# Fitting a nanobody to an anti-sigma factor antagonist

A lysine projects from a helix of the target, an anti-sigma factor antagonist from Thermotogales, placing a positive charge beside a patch of leucine, valine and isoleucine. All structures and binding effects here are model predictions, and experiments might show otherwise.

Target: MQKSVMGDVVKFVIPEELELTNAQQIKKMIYEDAFEKGFKKVILDFSKTKYIDSTGLGVMVAIHKQALMNAGAVVFLHLDSNIKNLLKMTALDRILNIYDNEEEAVEFLNK

Starting nanobody: EVQLVESGGGVVQPGGSLRLSCVASRIGYIIEAAAWYRQTPGNQRDWLATILSEGITAYADSVKGRFTVSRDNAKNTVYLQMNSLRPEDTALYYCRDILGGYWGQGTLVTVSS

Predicted structure:
Amino acid sequence: MQKSVMGDVVKFVIPEELELTNAQQIKKMIYEDAFEKGFKKVILDFSKTKYIDSTGLGVMVAIHKQALMNAGAVVFLHLDSNIKNLLKMTALDRILNIYDNEEEAVEFLNK
Amino acid sequence: EVQLVESGGGVVQPGGSLRLSCVASRIGYIIEAAAWYRQTPGNQRDWLATILSEGITAYADSVKGRFTVSRDNAKNTVYLQMNSLRPEDTALYYCRDILGGYWGQGTLVTVSS
């Protein structure tokens, strides 16, 4: 999973699928490489992601909660339209920080 | 199979208060992301509030300041405290487990003189 650091912001590029078989491993990698290293500003880039199941949604919620518990935030960047519709149908779009522009995402995280 | 059961609905005067409860039927089942919705006849269900298992909340603008969502994990129960009720709050109120995809059957709230 690709990782990049931009000052105090860490970005992870999520694979083509976030689902039952890989969700816990992806969550663990983000916990270890961001939260345990003291990052409070996280971008999850979904530009390659085509599919998320309910386990993947659970991981997105868990990462959101952990970032808030650390007095930081996570942004969900470049979600495709099908995934956005799933979040809207579940009202998770009212809770999660969703952006389509990386510069706006960084601006949000720096507030 | 998990069933959600709402309770606490009833008839109340304008300005009054009610507390709704939502309980999951399976002992030990944790509702990771719970939400409250309401529905009037002929309309879609409107989202009101969401609470995550760690207590993080979000509210619709229409109820912010009047409604409070909370939870008691020891009782596996999610609550909606409704204050300063108005006639337009009359609706069927639903609890939803967002990640599990479960809905309750609803509890009726009537606000009238």

Numbering is sequential along each chain, not an antibody scheme. Mutations are always in the binder, and each variant is compared with its parent, the best design up to that point.

Initially, the binder's Glu32 (CDR1) and Glu54 (CDR2) form salt bridges with the target's Lys65, while its framework Trp47 rests against target Ala91 and Arg94.

## The CDR2 and CDR3 contacts

What does T50M/E54D/I98F/L99Y do?

Prediction: It ranks far worse, with no reliable pose. In the parent, CDR2's Thr50 meets target Ile95, and CDR3's Ile98 and Leu99 meet target Thr90 and Leu57. Enlarging all three may crowd the interface, while aspartate shortens the reach toward target Lys65.

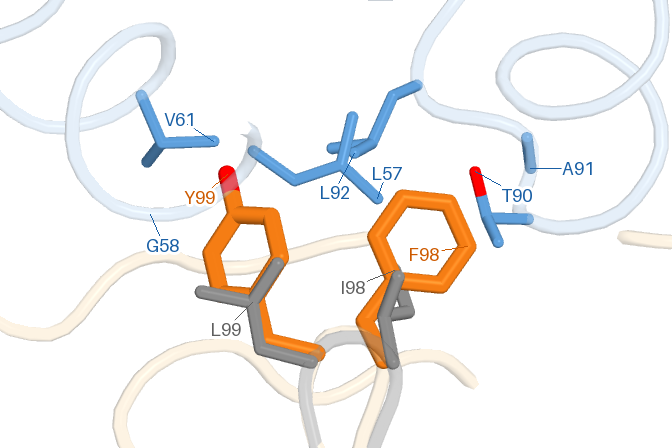
L99Y and I98F on the parent's pose near target Leu57 and Thr90, with old side chains gray, new ones orange and target residues blue. Only one of the repeated predictions is pictured each time, with dashes for its possible hydrogen bonds; a bond that most other predictions lack is treated as absent in the text.

How does T50F/S53G fare?

Prediction: Binding is predicted to weaken greatly, and the model cannot place the binder confidently. Phenylalanine may be too bulky beside target Ile95, and glycine lacks the hydroxyl of CDR2's Ser53, which hydrogen-bonds to target Lys65.

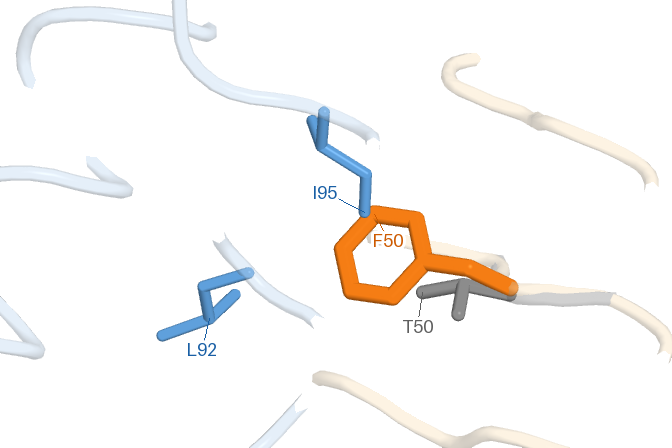
T50F on the parent's pose, beside target Leu92 and Ile95.

What about two aspartates in CDR2, S53D/T57D?

Prediction: This variant ranks far better and becomes the parent. Asp53 only grazes target Lys65, replacing serine's hydrogen bond, and Asp57 brushes target Ile95, where threonine had no steady contact. The binder's Glu32 and Leu52 gain backbone hydrogen bonds to that lysine, though Glu54 stops packing against it, and Leu52 reaches target Leu92. Negative charge near the lysine may help, but neither mutation is tested alone.

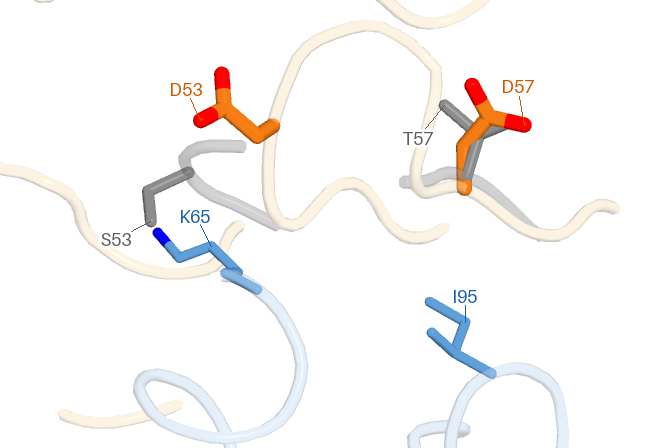
S53D and T57D near target Lys65 and Ile95, with the old binder laid onto the new pose.

## CDR3 beside the target's Thr90

What happens with I98W alone?

Prediction: It is predicted to be strongly deleterious. Isoleucine nestles against target Thr90 and Leu92, whereas tryptophan yields no dependable pose. Its large double ring probably fits poorly in this parent.

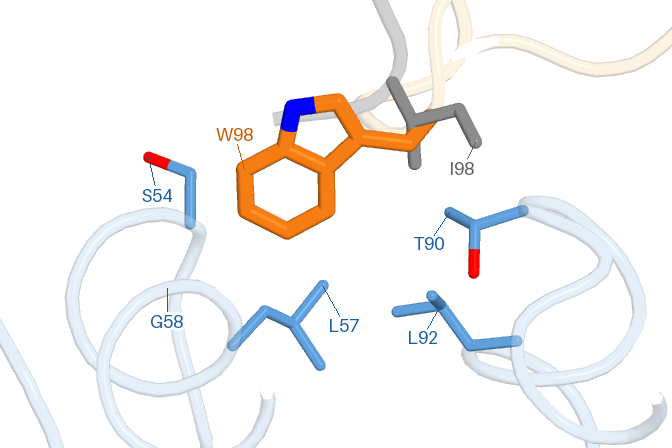
I98W near target Leu57, Thr90 and Leu92.

And the combination Y59V/I98W?

Prediction: This also ranks far worse. Trp98 leaves target Thr90 and spreads over Leu57, Gly58, Val61 and Leu92, while the binder's Leu99 loses target Gly58. CDR2 position 59 loses its backbone hydrogen bond to target Arg94, although binder Asp61 gains a salt bridge there. Touching more residues need not mean fitting better.

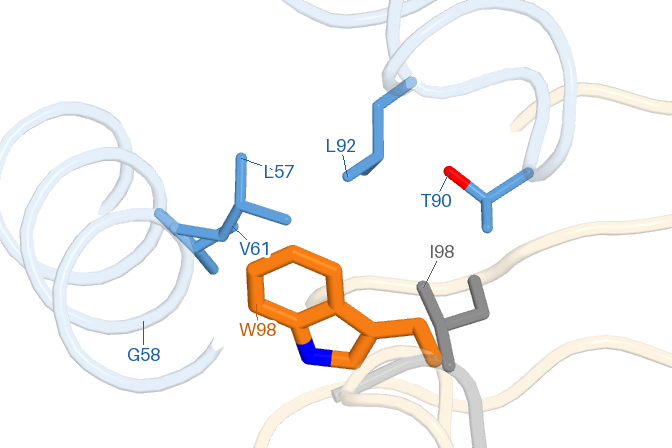
I98W among target Leu57, Gly58, Val61, Thr90 and Leu92.

## Around the target's Lys65 and Ile95

What follows from E32D/G55S/I56F/A58S?

Prediction: Affinity is expected to fall sharply, and the pose is uncertain. Asp32 may be too short for the salt bridge to target Lys65. In CDR2, Gly55 had no steady contact, but Ile56 lay against target Lys65 and Leu68, and Ala58 against Arg94 and Ile95. A ring and a hydroxyl, respectively, might disturb those two fits.

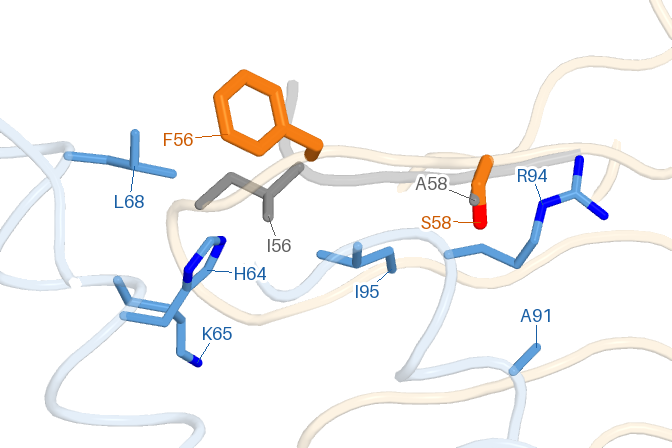
I56F and A58S on the parent's pose, near target Lys65, Leu68, Arg94 and Ile95.

How does T50V/D57H/I98F/L99V compare?

Prediction: It ranks far worse, without a trustworthy pose. Near target Ile95, position 50 loses its hydroxyl and 57 its negative charge. CDR3 gains a ring near target Thr90 and loses reach toward Leu57. Any of these could contribute.

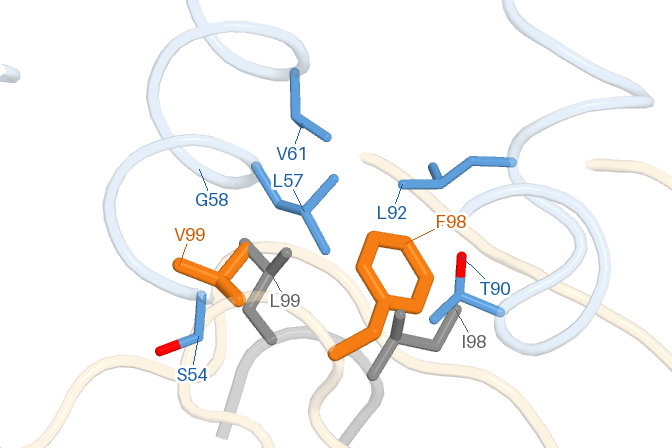
L99V and I98F near target Leu57, Gly58, Thr90 and Leu92.

What is the effect of L52F/D53Q?

Prediction: The pair is predicted to impair binding severely, and no convincing complex emerges. The parent's Leu52 sits among target Val61, Lys65, Leu92 and Ile95, a space that may not admit a rigid ring. Gln53 also removes a negative charge near the lysine.

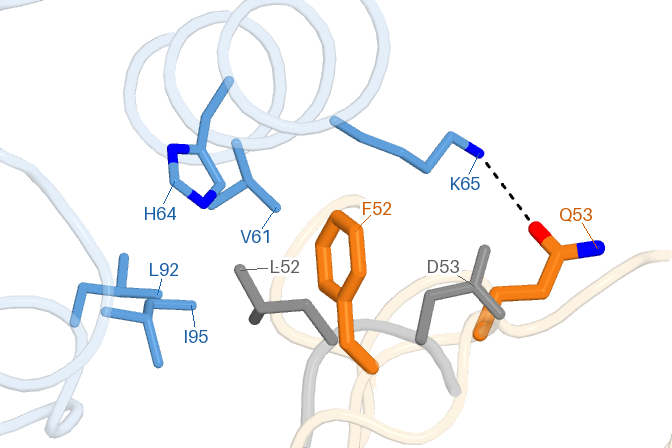
L52F and D53Q near target Val61, Lys65, Leu92 and Ile95.

Where does E32W/L52W/D53E/A58Y lead?

Prediction: It ranks far worse and docks differently. Positions 32 and 53 lose target Lys65, and Trp52 moves to target Leu57. Tyr58 lies against target Val61, Leu92 and Ile95, roughly where Leu52 was, and hydrogen-bonds to the target's Thr90 backbone. The three aromatics seem incompatible, together, with the original arrangement.

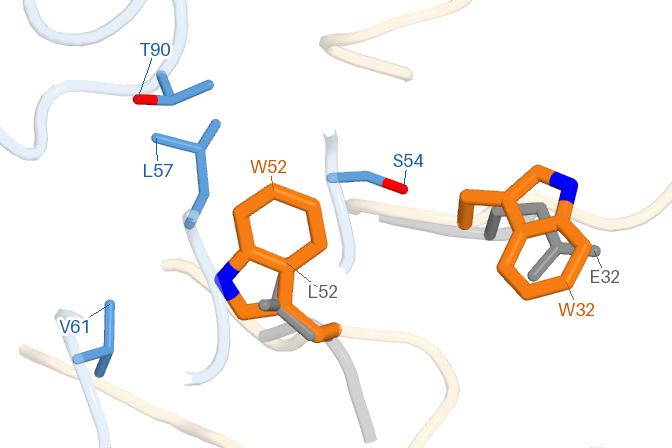
L52W and E32W with target Ser54, Leu57, Val61 and Thr90, the old binder laid onto the new pose.

## The target's Leu57 and Leu68

What do the polar mutations Y59E/L99Q bring?

Prediction: They are expected to reduce affinity greatly. Gln99 gains backbone hydrogen bonds with target Ser54 and Thr55 and keeps Gly58, but gives up leucine's nonpolar contact with target Leu57. Glu59 loses the backbone hydrogen bond to target Arg94, and binder Arg71 approaches the like-charged target Lys65. The new bonds apparently cannot repay these costs.

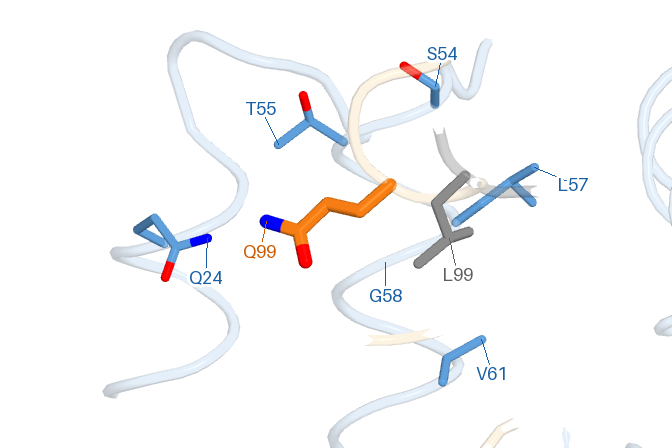
L99Q near target Ser54, Thr55, Leu57 and Gly58.

What about I56R/L99G?

Prediction: This pair ranks far worse. Arg56 keeps target Leu68, but both it and binder Leu52 stop packing against target Lys65, which binder Arg71 again approaches. Gly99 has no side chain to cover target Leu57, though binder Ile98 now reaches it. Charge repulsion and lost nonpolar surface are plausible causes.

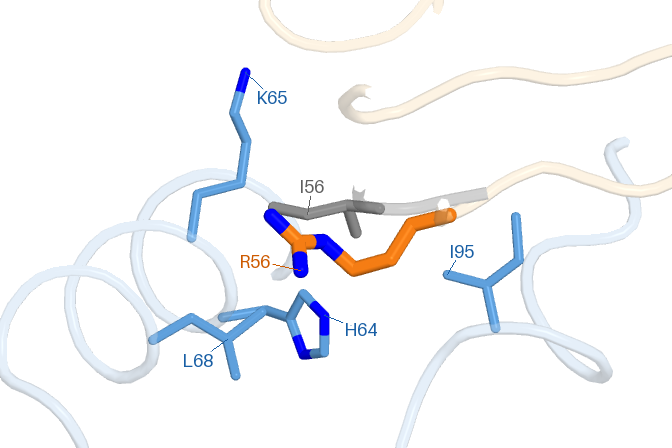
I56R near target His64, Lys65 and Leu68.

## The patch from the target's Val61 to Ile95

How does A33V/L52I/Y59V/I98W perform?

Prediction: It is predicted to strengthen binding and becomes the parent. CDR1's Val33 reaches target Leu92, where alanine made no steady contact. Ile52 gives up that residue and its backbone hydrogen bond to target Lys65, but still touches Val61, Lys65 and Ile95. Trp98 trades target Leu92 for Met89 while keeping Thr90, and Val59 retains the backbone hydrogen bond to target Arg94.

Since Y59V/I98W ranked far worse on the same parent, A33V and L52I together make the difference, perhaps by reshaping the nonpolar surface so that tryptophan can sit elsewhere.

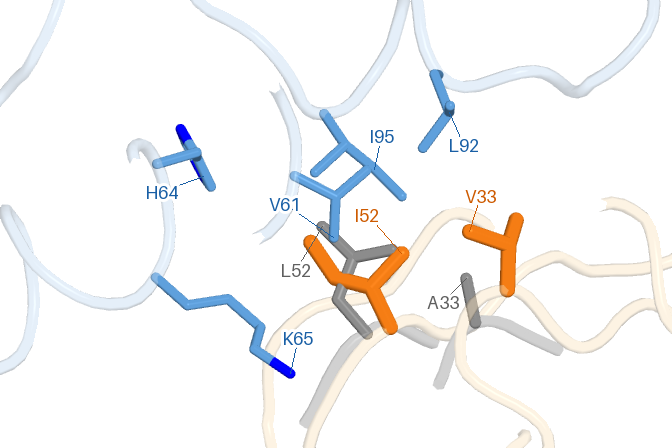
L52I and A33V near target Val61, Lys65, Leu92 and Ile95.

What does removing one carbon, I52V, do?

Prediction: It ranks worse. Valine touches the same target residues, Val61, Lys65 and Ile95, and binder Thr50 gains contact with that isoleucine, so the contacts do not explain the decline. Valine may simply fill the space less completely.

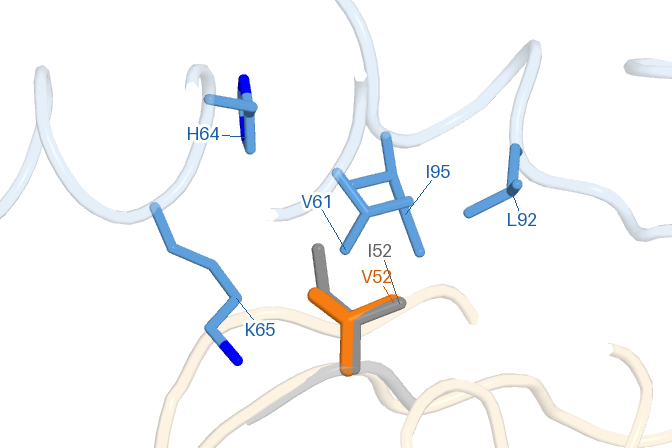
I52V beside target Val61, Lys65 and Ile95.

What is the outcome of W98Q?

Prediction: It is predicted to be beneficial and is carried forward. Glutamine gives up tryptophan's contact with target Met89, stays against Thr90 and hydrogen-bonds to that threonine's backbone. Binder Val33 gains target Val61 and binder Thr50 regains target Ile95, although the salt bridge from binder Asp61 to target Arg94 disappears. A slimmer, polar side chain seems to suit this exposed backbone.

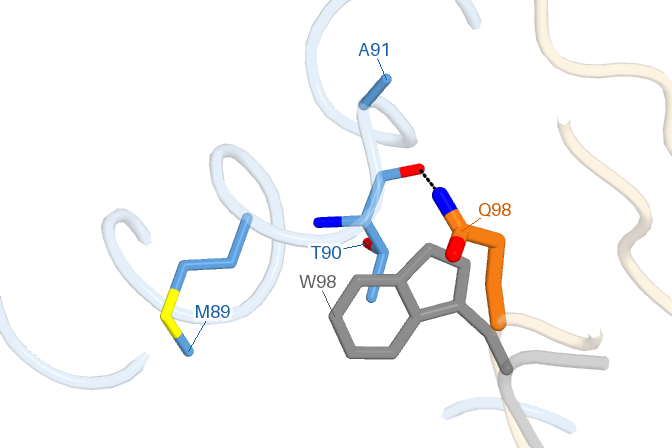
W98Q beside target Met89, Thr90 and Ala91.

What if V33A/I52L/D57T/Q98I restores four starting residues?

Prediction: The variant ranks far worse. Ala33 loses target Val61 and Leu92, and Ile98 loses the hydrogen bond to target Thr90. Leu52 and Ile98 both reach target Leu92, and Leu52 regains its backbone bond to target Lys65, apparently without compensating. Thr57, like aspartate, only skims target Ile95.

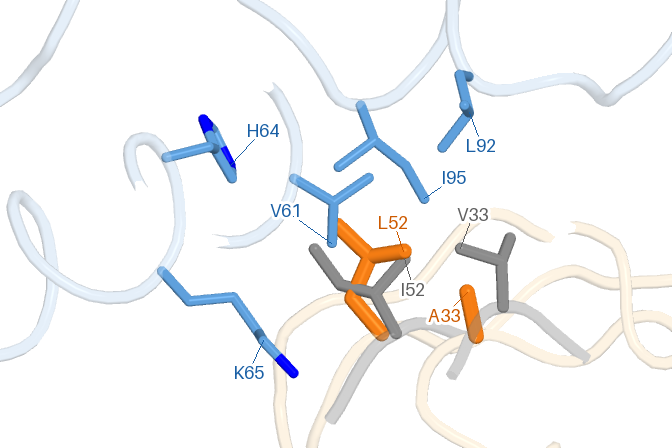
I52L and V33A near target Val61, Lys65, Leu92 and Ile95.

What changes with D57L?

Prediction: It is predicted to be about neutral, and the parent stays. Both side chains merely brush target Ile95, while binder Ile52 gains target Leu92 and binder Asp53 forms a salt bridge with target Lys65. Negative charge at 57 seems dispensable in this parent.

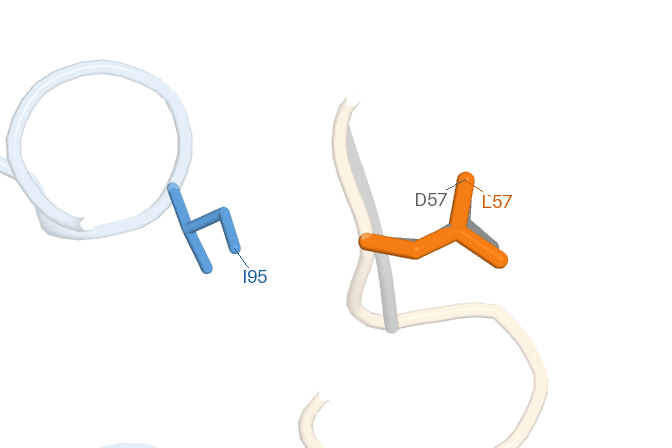
D57L beside target Ile95.

## What this target wants from a binder

The best design is the W98Q variant, which carries A33V/L52I/S53D/T57D/Y59V/I98Q relative to the start. It ranks far better than the start, with a confidently predicted interface.

Final nanobody: EVQLVESGGGVVQPGGSLRLSCVASRIGYIIEVAAWYRQTPGNQRDWLATIIDEGIDAVADSVKGRFTVSRDNAKNTVYLQMNSLRPEDTALYYCRDQLGGYWGQGTLVTVSS

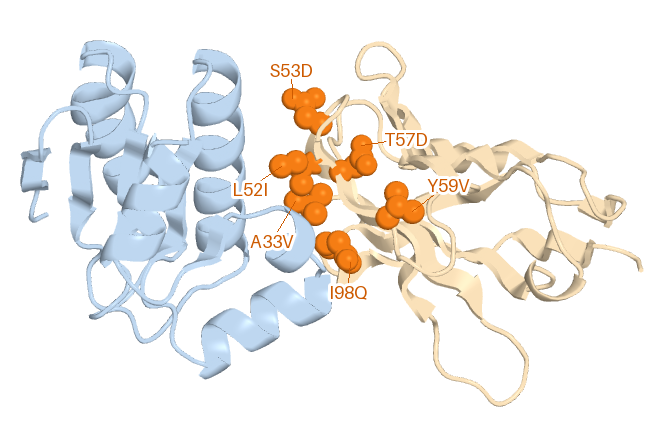
The final complex, target pale blue and binder pale orange, with side chains that differ from the start as orange spheres.

The predictions favor branched aliphatic side chains over the target's Val61, Leu92 and Ile95: valine at binder position 33, paired with isoleucine at 52. Toward the target's Met89 and Thr90 backbone they favor hydrogen-bonding groups, supplied by the binder's Gln98, Thr50 and framework Tyr37.

Around this center, the favored design keeps Asp53 beside target Lys65, Ile56 against target Leu68, Leu99 against target Leu57, and Trp47 and Ala58 by target Arg94. Binder position 57 accepts either aspartate or leucine.

The predictions disfavor shortening Ile52. With less certainty, because these mutations came in groups, they also disfavor aromatics at 50 or 52, replacing Leu99, and positive charge near the target's lysine. Tryptophan at 98 is tolerated only alongside A33V/L52I, and even there glutamine ranks better.